# Recognition of a YppE family protein by a helical minibinder

The starting design was a 70-residue minibinder modelled against a helical face of a YppE family protein from Cytobacillus.

Target sequence: MSKYKELYDLSIYLLECNDKSLRQLESIKNEEGYEPDFFHAVKPFADKVHEALKEWKKLSLEWIKEQHPKYIYQMQIDTAYENIELVTVQSFYQDTRIKKFKDMHQSIQYLLQSIIEQINERNGAQL

Starting binder sequence: DQLERFLKESGFSEEEYQEGYRLLAELMKQDDISDRDILRAFKKKFPGKEDSAPVYLRFFIQQAYEKENQ

The two are predicted to dock like this:
């Protein structure tokens, strides 16, 4: 069993959250009468994602130190951490600038997919 | 009403809320300031609230826009 199973699972979860956030923003962008529900929607979702994000960052940095993955560095983890914090909350608000949001979403997606792929490659190599 | 609930649940005092609002107003005067720069400044101002800073910052931003657009 991979030592990095939890990192893998959290990366999948955060990738799913990132996808949900983009779809939510696209859904609300032209919805008349939409009001963000800070206490019952925004904060609960953001808190849940943030809990996963903290553990994901801790495990990602340990993985980099131990496995030296190709082209994945601490600065990218730190950047993705901040981008996930921003998109998770921004996805609930109609005034979000969609182009900047999509840039962050794409950057998050690329990094998480790269982590997932490299963990899978190493699991296959450790048959 | 929403502000009163926010202060109670977040632990911000009214003084801290006004300080954060002033910080946001100052930062938004800067051309080309990024959302990331604003978040980093907010975290530096309120270091005990880093874990919920993005949510809290967004509440401050939303209050500012609603007040300005009334």
């Amino acid at each position: 069993m991979s030592k990095y199973k939890e990192l893998y699972d959290l990366s999948i979860y955060l990738l799913e959250c990132n996808d949900k956030s983009l779809r939510q923003l696209e859904s609300i962008k032209n919805e008349e009468g939409y009001e963000p529900d800070f206490f019952h929607a925004v904060k609960p979702f953001a808190d849940k994602v943030h809990e996963a994000l903290k553990e994901w960052k801790k495990l990602s940095l340990e993985w980099i130190k131990e496995q030296h993955p190709k082209y994945i560095y601490q600065m990218q983890i730190d950047t993705a951490y901040e981008n996930i914090e921003l998109v998770t909350v921004q996805s609930f608000y109609q005034d979000t600038r969609i182009k900047k949001f999509k840039d962050m979403h794409q950057s998050i997606q690329y990094l998480l997919q790269s982590i997932i792929e490299q963990i899978n490659e190493r699991n296959g190599a450790q048959l | 009403d929403q502000l009163e609930r926010f202060l109670k649940e977040s632990g911000f005092s009214e003084e801290e809320y006004q300080e954060g609002y002033r910080l946001l107003a100052e930062l938004m005067k800067q051309d080309d300031i990024s959302d990331r720069d604003i978040l980093r400044a907010f975290k530096k101002k309120f270091p005990g609230k880093e874990d919920s800073a993005p949510v809290y910052l967004r509440f401050f931003i939303q209050q500012a826009y609603e007040k300005e657009n009334q």

The binder's first helix rested on target Phe38 and Phe39. Its third helix crossed target Leu86 and Gln90, offering basic side chains to target Glu82 and Glu85. The following loop met target His50 and Lys54, and the fourth helix ran from target Phe38 toward Val89, Tyr93 and Asp95.

All structures and effects on binding described here were computed predictions, with nothing measured. In each round, a script made substitutions in the incumbent, the best design up to that point.

## Round 1: D51E and Q62A

Once D51E and Q62A were in the sequence, predicted affinity was lower, and the starting design stayed. Binder Glu51 kept the aspartate's backbone hydrogen bond to target His50 and its salt bridge with target Lys54. Binder Ala62 gave up the glutamine's faint touch on target Tyr93. These small differences did not clearly explain the decline.

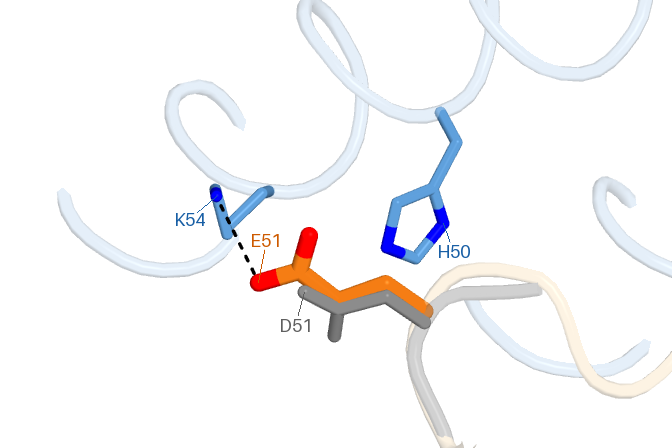
D51E beside target His50 and Lys54, with the old side chain gray, the new one orange and target residues blue. Here and below, any dashes link polar atoms that lie close in one sampled model; the text follows the consensus of the predictions, so the two can differ.

## Round 2: Q62E and Y65K

The variant carrying Q62E and Y65K was predicted to be affinity-enhancing and became the incumbent. In the fourth helix, binder Tyr65 had only grazed target Asp95, whereas Lys65 formed a salt bridge with it. Binder Glu62 settled against target Tyr93, although this brought its negative charge near Asp95. The added packing and charge pairing may together have outweighed that repulsion.

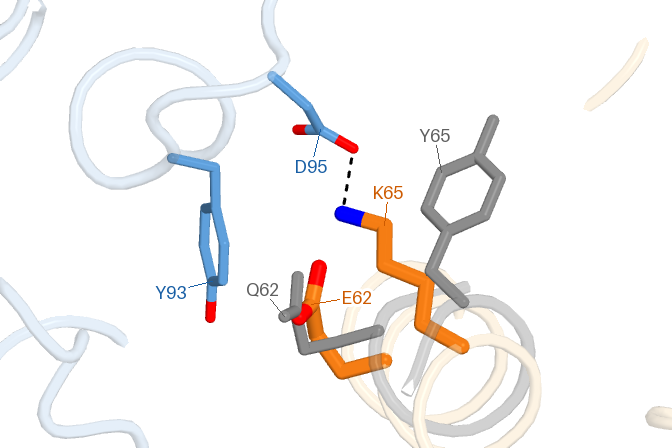
Q62E and Y65K with target Tyr93 and Asp95.

## Round 3: E9Y and R40I

With E9Y and R40I in place, the binder was expected to bind worse, and the pair was dropped. Binder Tyr9 stayed on target Phe39 and also reached target Lys43. Binder Ile40, short and uncharged, could not continue the arginine's salt bridge with target Glu82, and binder Arg36 lost its hydrogen bond to target Asn83. The extra aromatic contact apparently did not offset these polar losses.

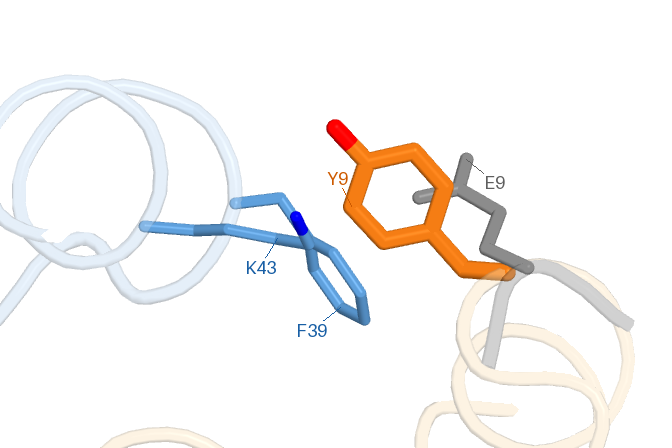
E9Y with target Phe39 and Lys43.

## Round 4: R5I and R58K

R5I with R58K gave a binder predicted to be looser than the incumbent. Binder Ile5 still lay on target Phe39. Binder Lys58 retained the packing on target Val89 and Tyr93 but lost the arginine's salt bridge with target Asp95, and binder Arg36 again let go of target Asn83. Losing the bridge with nothing in exchange was a plausible cost, even though the charge was conserved.

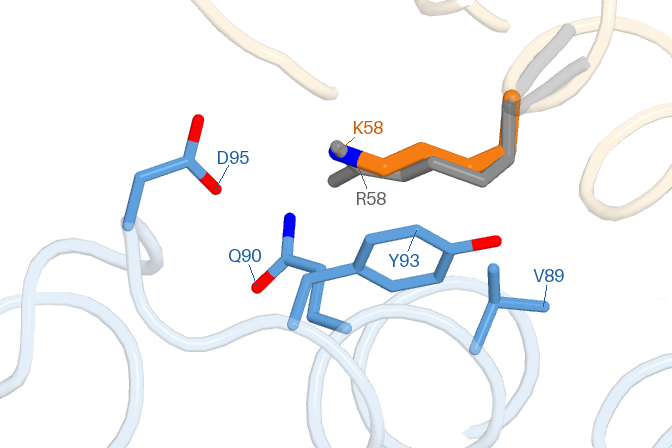
R58K among target Val89, Gln90, Tyr93 and Asp95.

## Round 5: D35E and L39R

The computed effect of D35E and L39R on target engagement was a large reduction. Binder Glu35 kept the hydrogen bond to target Gln90 but lost the aspartate's packing on Leu86 and its salt bridge with Arg97. Binder Arg39 exchanged the leucine's packing on target Glu85 and Leu86 for salt bridges with Glu82 and Glu85. The pose shifted, separating binder Phe6 from target Phe38 and binder Lys43 from target Glu85. New charge pairs seemed a poor substitute for close nonpolar fit.

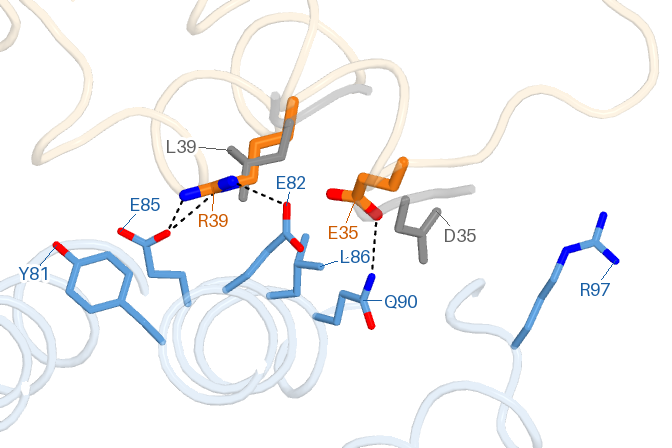
D35E and L39R near target Glu82, Glu85, Leu86, Gln90 and Arg97.

## Round 6: V55I and E62P

Once V55I and E62P were introduced, predicted affinity fell far below the incumbent's. Binder Ile55 remained on target Phe38 but touched Ala46 in place of Lys43. Binder Pro62 lost hold of target Tyr93, while the contacts of binder Phe6 with target Phe38 and binder Lys65 with target Asp95 disappeared. Proline lacks the amide hydrogen needed within a helix and may have disturbed the fourth one, though the bulkier isoleucine could also have contributed.

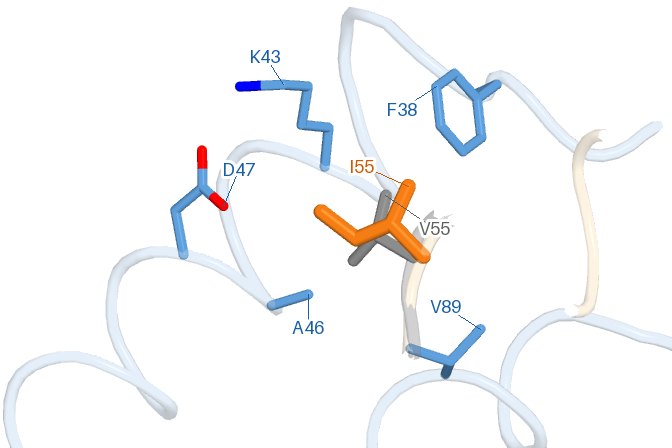
V55I with target Phe38, Lys43 and Ala46.

## Round 7: Q2N and E62D

The Q2N and E62D variant was classed as affinity-lowering in the prediction and was set aside. Both substitutions shortened a side chain by a methylene group. Binder Asn2 still rested on target Phe39, and binder Asp62 kept contact with target Tyr93, gained a hydrogen bond to it and no longer approached Asp95. The contacts did not account for the result, although asparagine and aspartate generally suit helices less well than their longer counterparts.

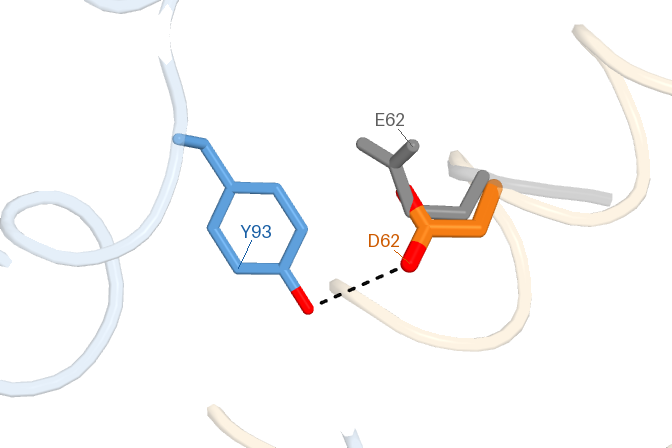
E62D beside target Tyr93.

## Round 8: D51E and E62D

With D51E and E62D in place, the modelled binder bound less well than the incumbent. Binder Glu51 preserved the contacts with target His50 and Lys54, but its longer side chain came near the target's own Glu51, a like charge. Binder Asp62 this time only brushed target Tyr93. Either repulsion or thinner packing could have been responsible.

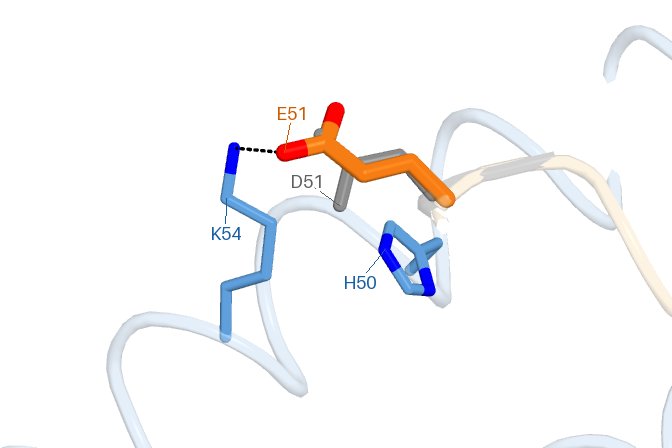
D51E with target His50 and Lys54.

## Round 9: P54A and R58Y

P54A with R58Y gave a binder predicted to be tighter than the incumbent, and both were carried forward. Binder Ala54 lay against target Glu85 as the proline had. Binder Tyr58 surrendered the salt bridge with target Asp95 but stayed on Val89 and Tyr93, adding packing and a hydrogen bond at Gln90. Binder Arg36 also gained contact with target Leu86. Unlike lysine in round 4, tyrosine offered a broad ring and a hydroxyl in exchange for the bridge, though the alanine may have shared the credit.

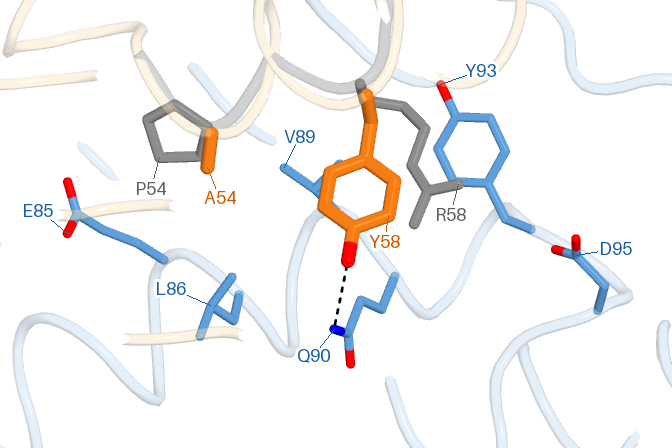
P54A and R58Y near target Glu85, Val89, Gln90, Tyr93 and Asp95.

## Round 10: E9Y and D35E

The computed effect of E9Y and D35E was reduced engagement relative to the new incumbent. Binder Tyr9 kept target Phe39 and added packing and a hydrogen bond at target Lys43. Binder Glu35 still bonded to target Gln90, but both it and binder Arg36 lost contact with target Leu86. As in round 5, the longer acid seemed able to preserve the hydrogen bond only at the expense of packing.

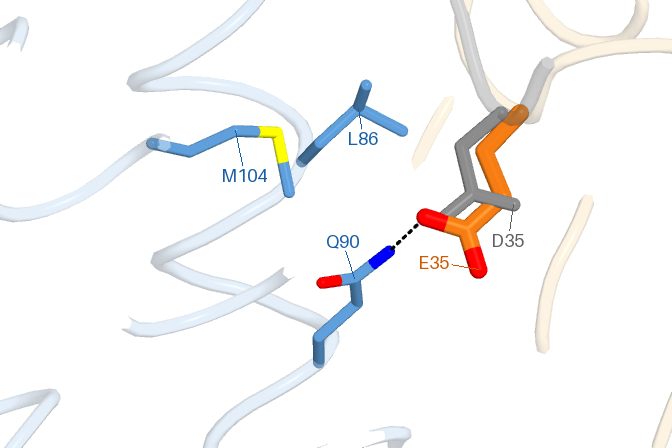
D35E with target Leu86, Gln90 and Met104.

## Round 11: F6V and D35Q

Once F6V and D35Q were present, predicted affinity was much lower. The smaller binder Val6 touched target Phe39 as well as Phe38, while binder Gln35 bonded to target Gln90 but left Leu86. The pose moved, removing binder Asp51's backbone bond to target His50, Ala54's contact with target Glu85 and Val55's with target Phe38. The missing ring and the longer residue 35 may both have unseated the binder.

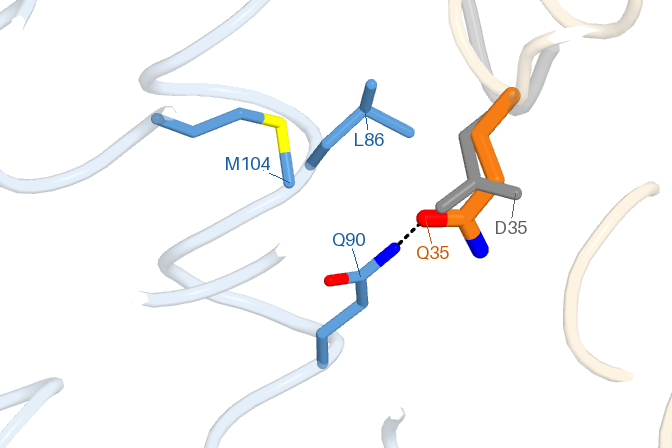
D35Q with target Leu86, Gln90 and Met104.

## Round 12: D1S and Q2E

The D1S and Q2E variant was predicted to be roughly affinity-preserving, so the incumbent stood. Neither aspartate nor serine at the binder's first position held a steady target contact. Binder Glu2 lay on target Phe39 as glutamine had, suggesting that this contact depended little on charge.

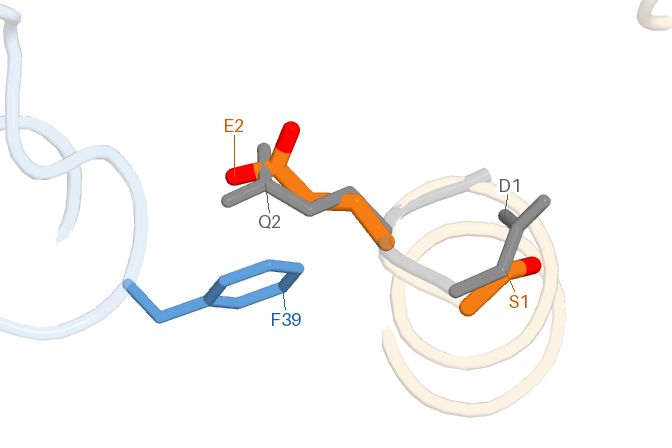
D1S and Q2E with target Phe39.

## Round 13: R36A and D51N

With R36A and D51N in place, the binder was expected to bind about as well, and the incumbent was retained. Binder Ala36 lost the salt bridge with target Glu82 and kept only slight contact there and at Leu86. Binder Asn51 maintained the backbone bond to target His50 and replaced the Lys54 salt bridge with a hydrogen bond, while packing less. Both bridges appeared dispensable, perhaps because binder Arg40 also served Glu82, although opposing effects could have cancelled.

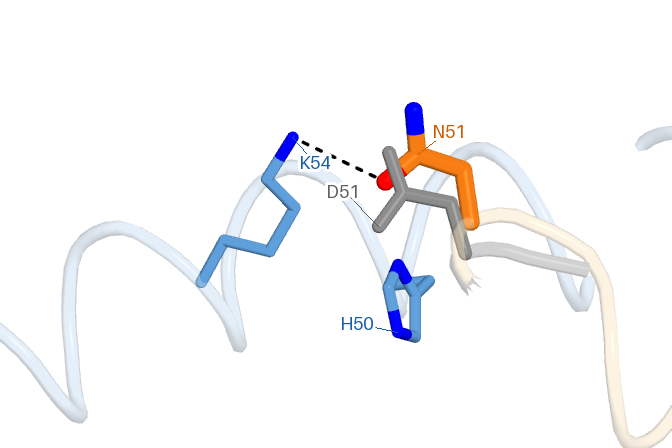
D51N with target His50 and Lys54.

## Round 14: D35G and E50M

D35G with E50M left the binder looser than the incumbent in the prediction. Without a side chain, binder Gly35 lost the bond to target Gln90 and scarcely met Leu86. Binder Met50 lost the glutamate's marginal contacts with target His50 and Glu85. In a shifted pose, binder Asp51 left target His50 and approached the like charge of Glu85, which new contacts from binder Gln2 and Ser52 apparently did not make up for.

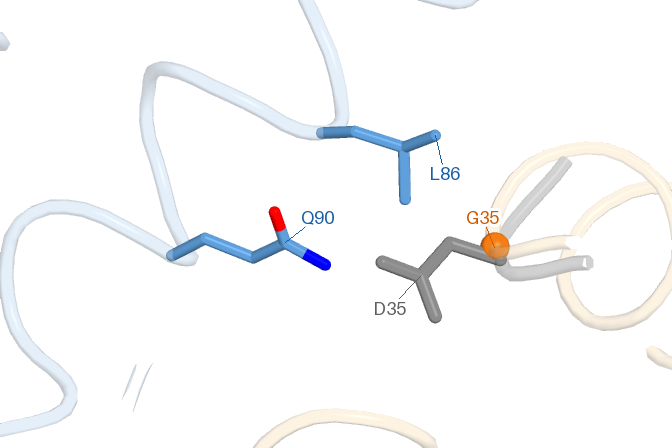
D35G with target Leu86 and Gln90.

## Round 15: E9F and L39R

The computed effect of E9F and L39R on engagement was a steep decline. Binder Glu9 had rested on target Phe39, and binder Leu39 on target Glu85 and Leu86, but the variant could not be placed reliably, so its contacts were unknown. Together with round 5, this cast suspicion on Arg39 without isolating it.

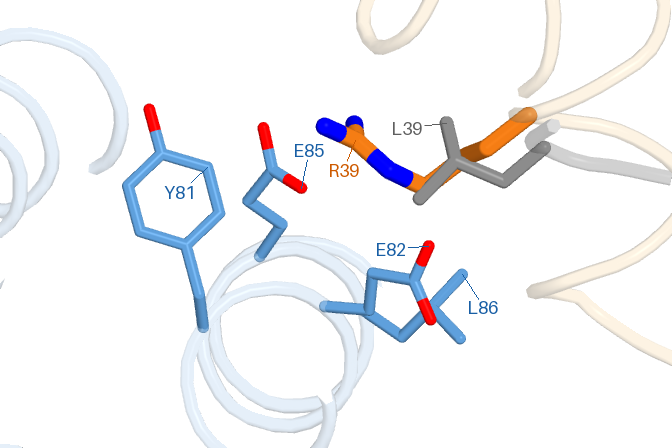
L39R near target Tyr81, Glu82, Glu85 and Leu86, with the variant overlaid on the earlier design's pose.

## Round 16: L39M and Y58H

Once L39M and Y58H were in the sequence, predicted affinity was lower. Binder Met39 kept the leucine's contacts and extended to target Glu82. Binder His58 still lay against target Val89, Gln90 and Tyr93 but lacked the tyrosine's hydrogen bond to Gln90. That loss, or the greater flexibility of methionine, could have explained the decline.

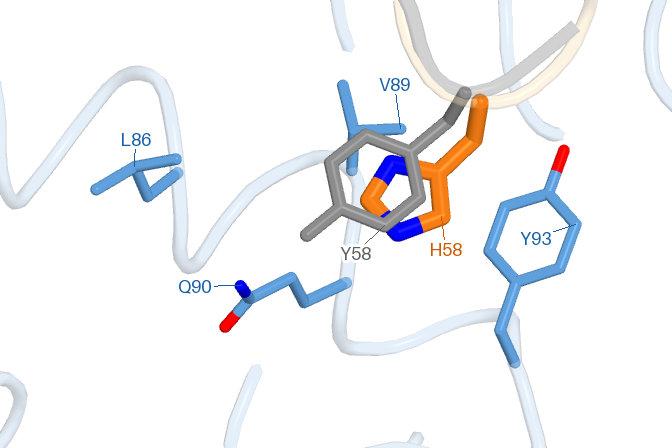
Y58H among target Leu86, Val89, Gln90 and Tyr93.

## The final design and what the target favored

The best design came from round 9 and combined P54A, R58Y, Q62E and Y65K, all in the fourth helix. It was predicted to bind far better than the start, with a confidently modelled interface.

Final binder sequence: DQLERFLKESGFSEEEYQEGYRLLAELMKQDDISDRDILRAFKKKFPGKEDSAAVYLYFFIEQAKEKENQ

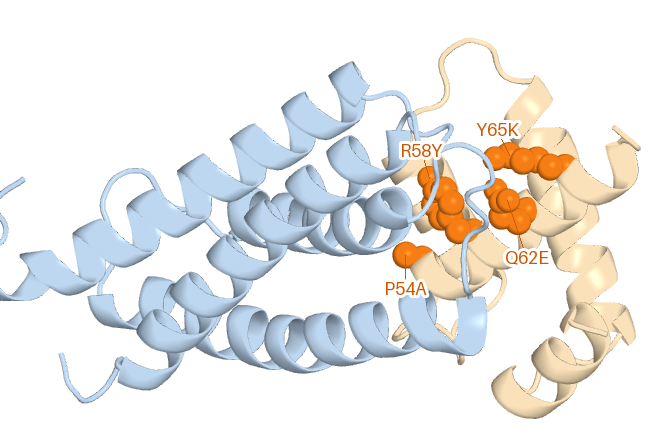
The final complex, with the target pale blue, the binder pale orange and side chains that differ from the start as orange spheres.

Because substitutions came in pairs, preferences at single positions remained inferences. The predictions favored a nonpolar cluster of binder Phe6, Val55 and Phe59 on target Phe38, with a branched, nonpolar Leu39 and a short Asp35 against target Leu86. Aspartate alone among the residues tried at 35 both packed there and bonded to target Gln90. Along the fourth helix, they favored a small Ala54, a hydrogen-bonding aromatic Tyr58 across target Val89, Gln90 and Tyr93, Glu62 long enough to lie on Tyr93, and a basic Lys65 facing target Asp95.

The best design also kept binder Arg40 and Lys43 opposite target Glu82 and Glu85, and a short polar residue 51 at target His50 and Lys54. Binder positions 1, 2 and 36 appeared more tolerant. The predictions argued against arginine at 39, proline or aspartate at 62, longer side chains at 35 and 51, and shrinking Phe6, and gave no support to aromatics at 9.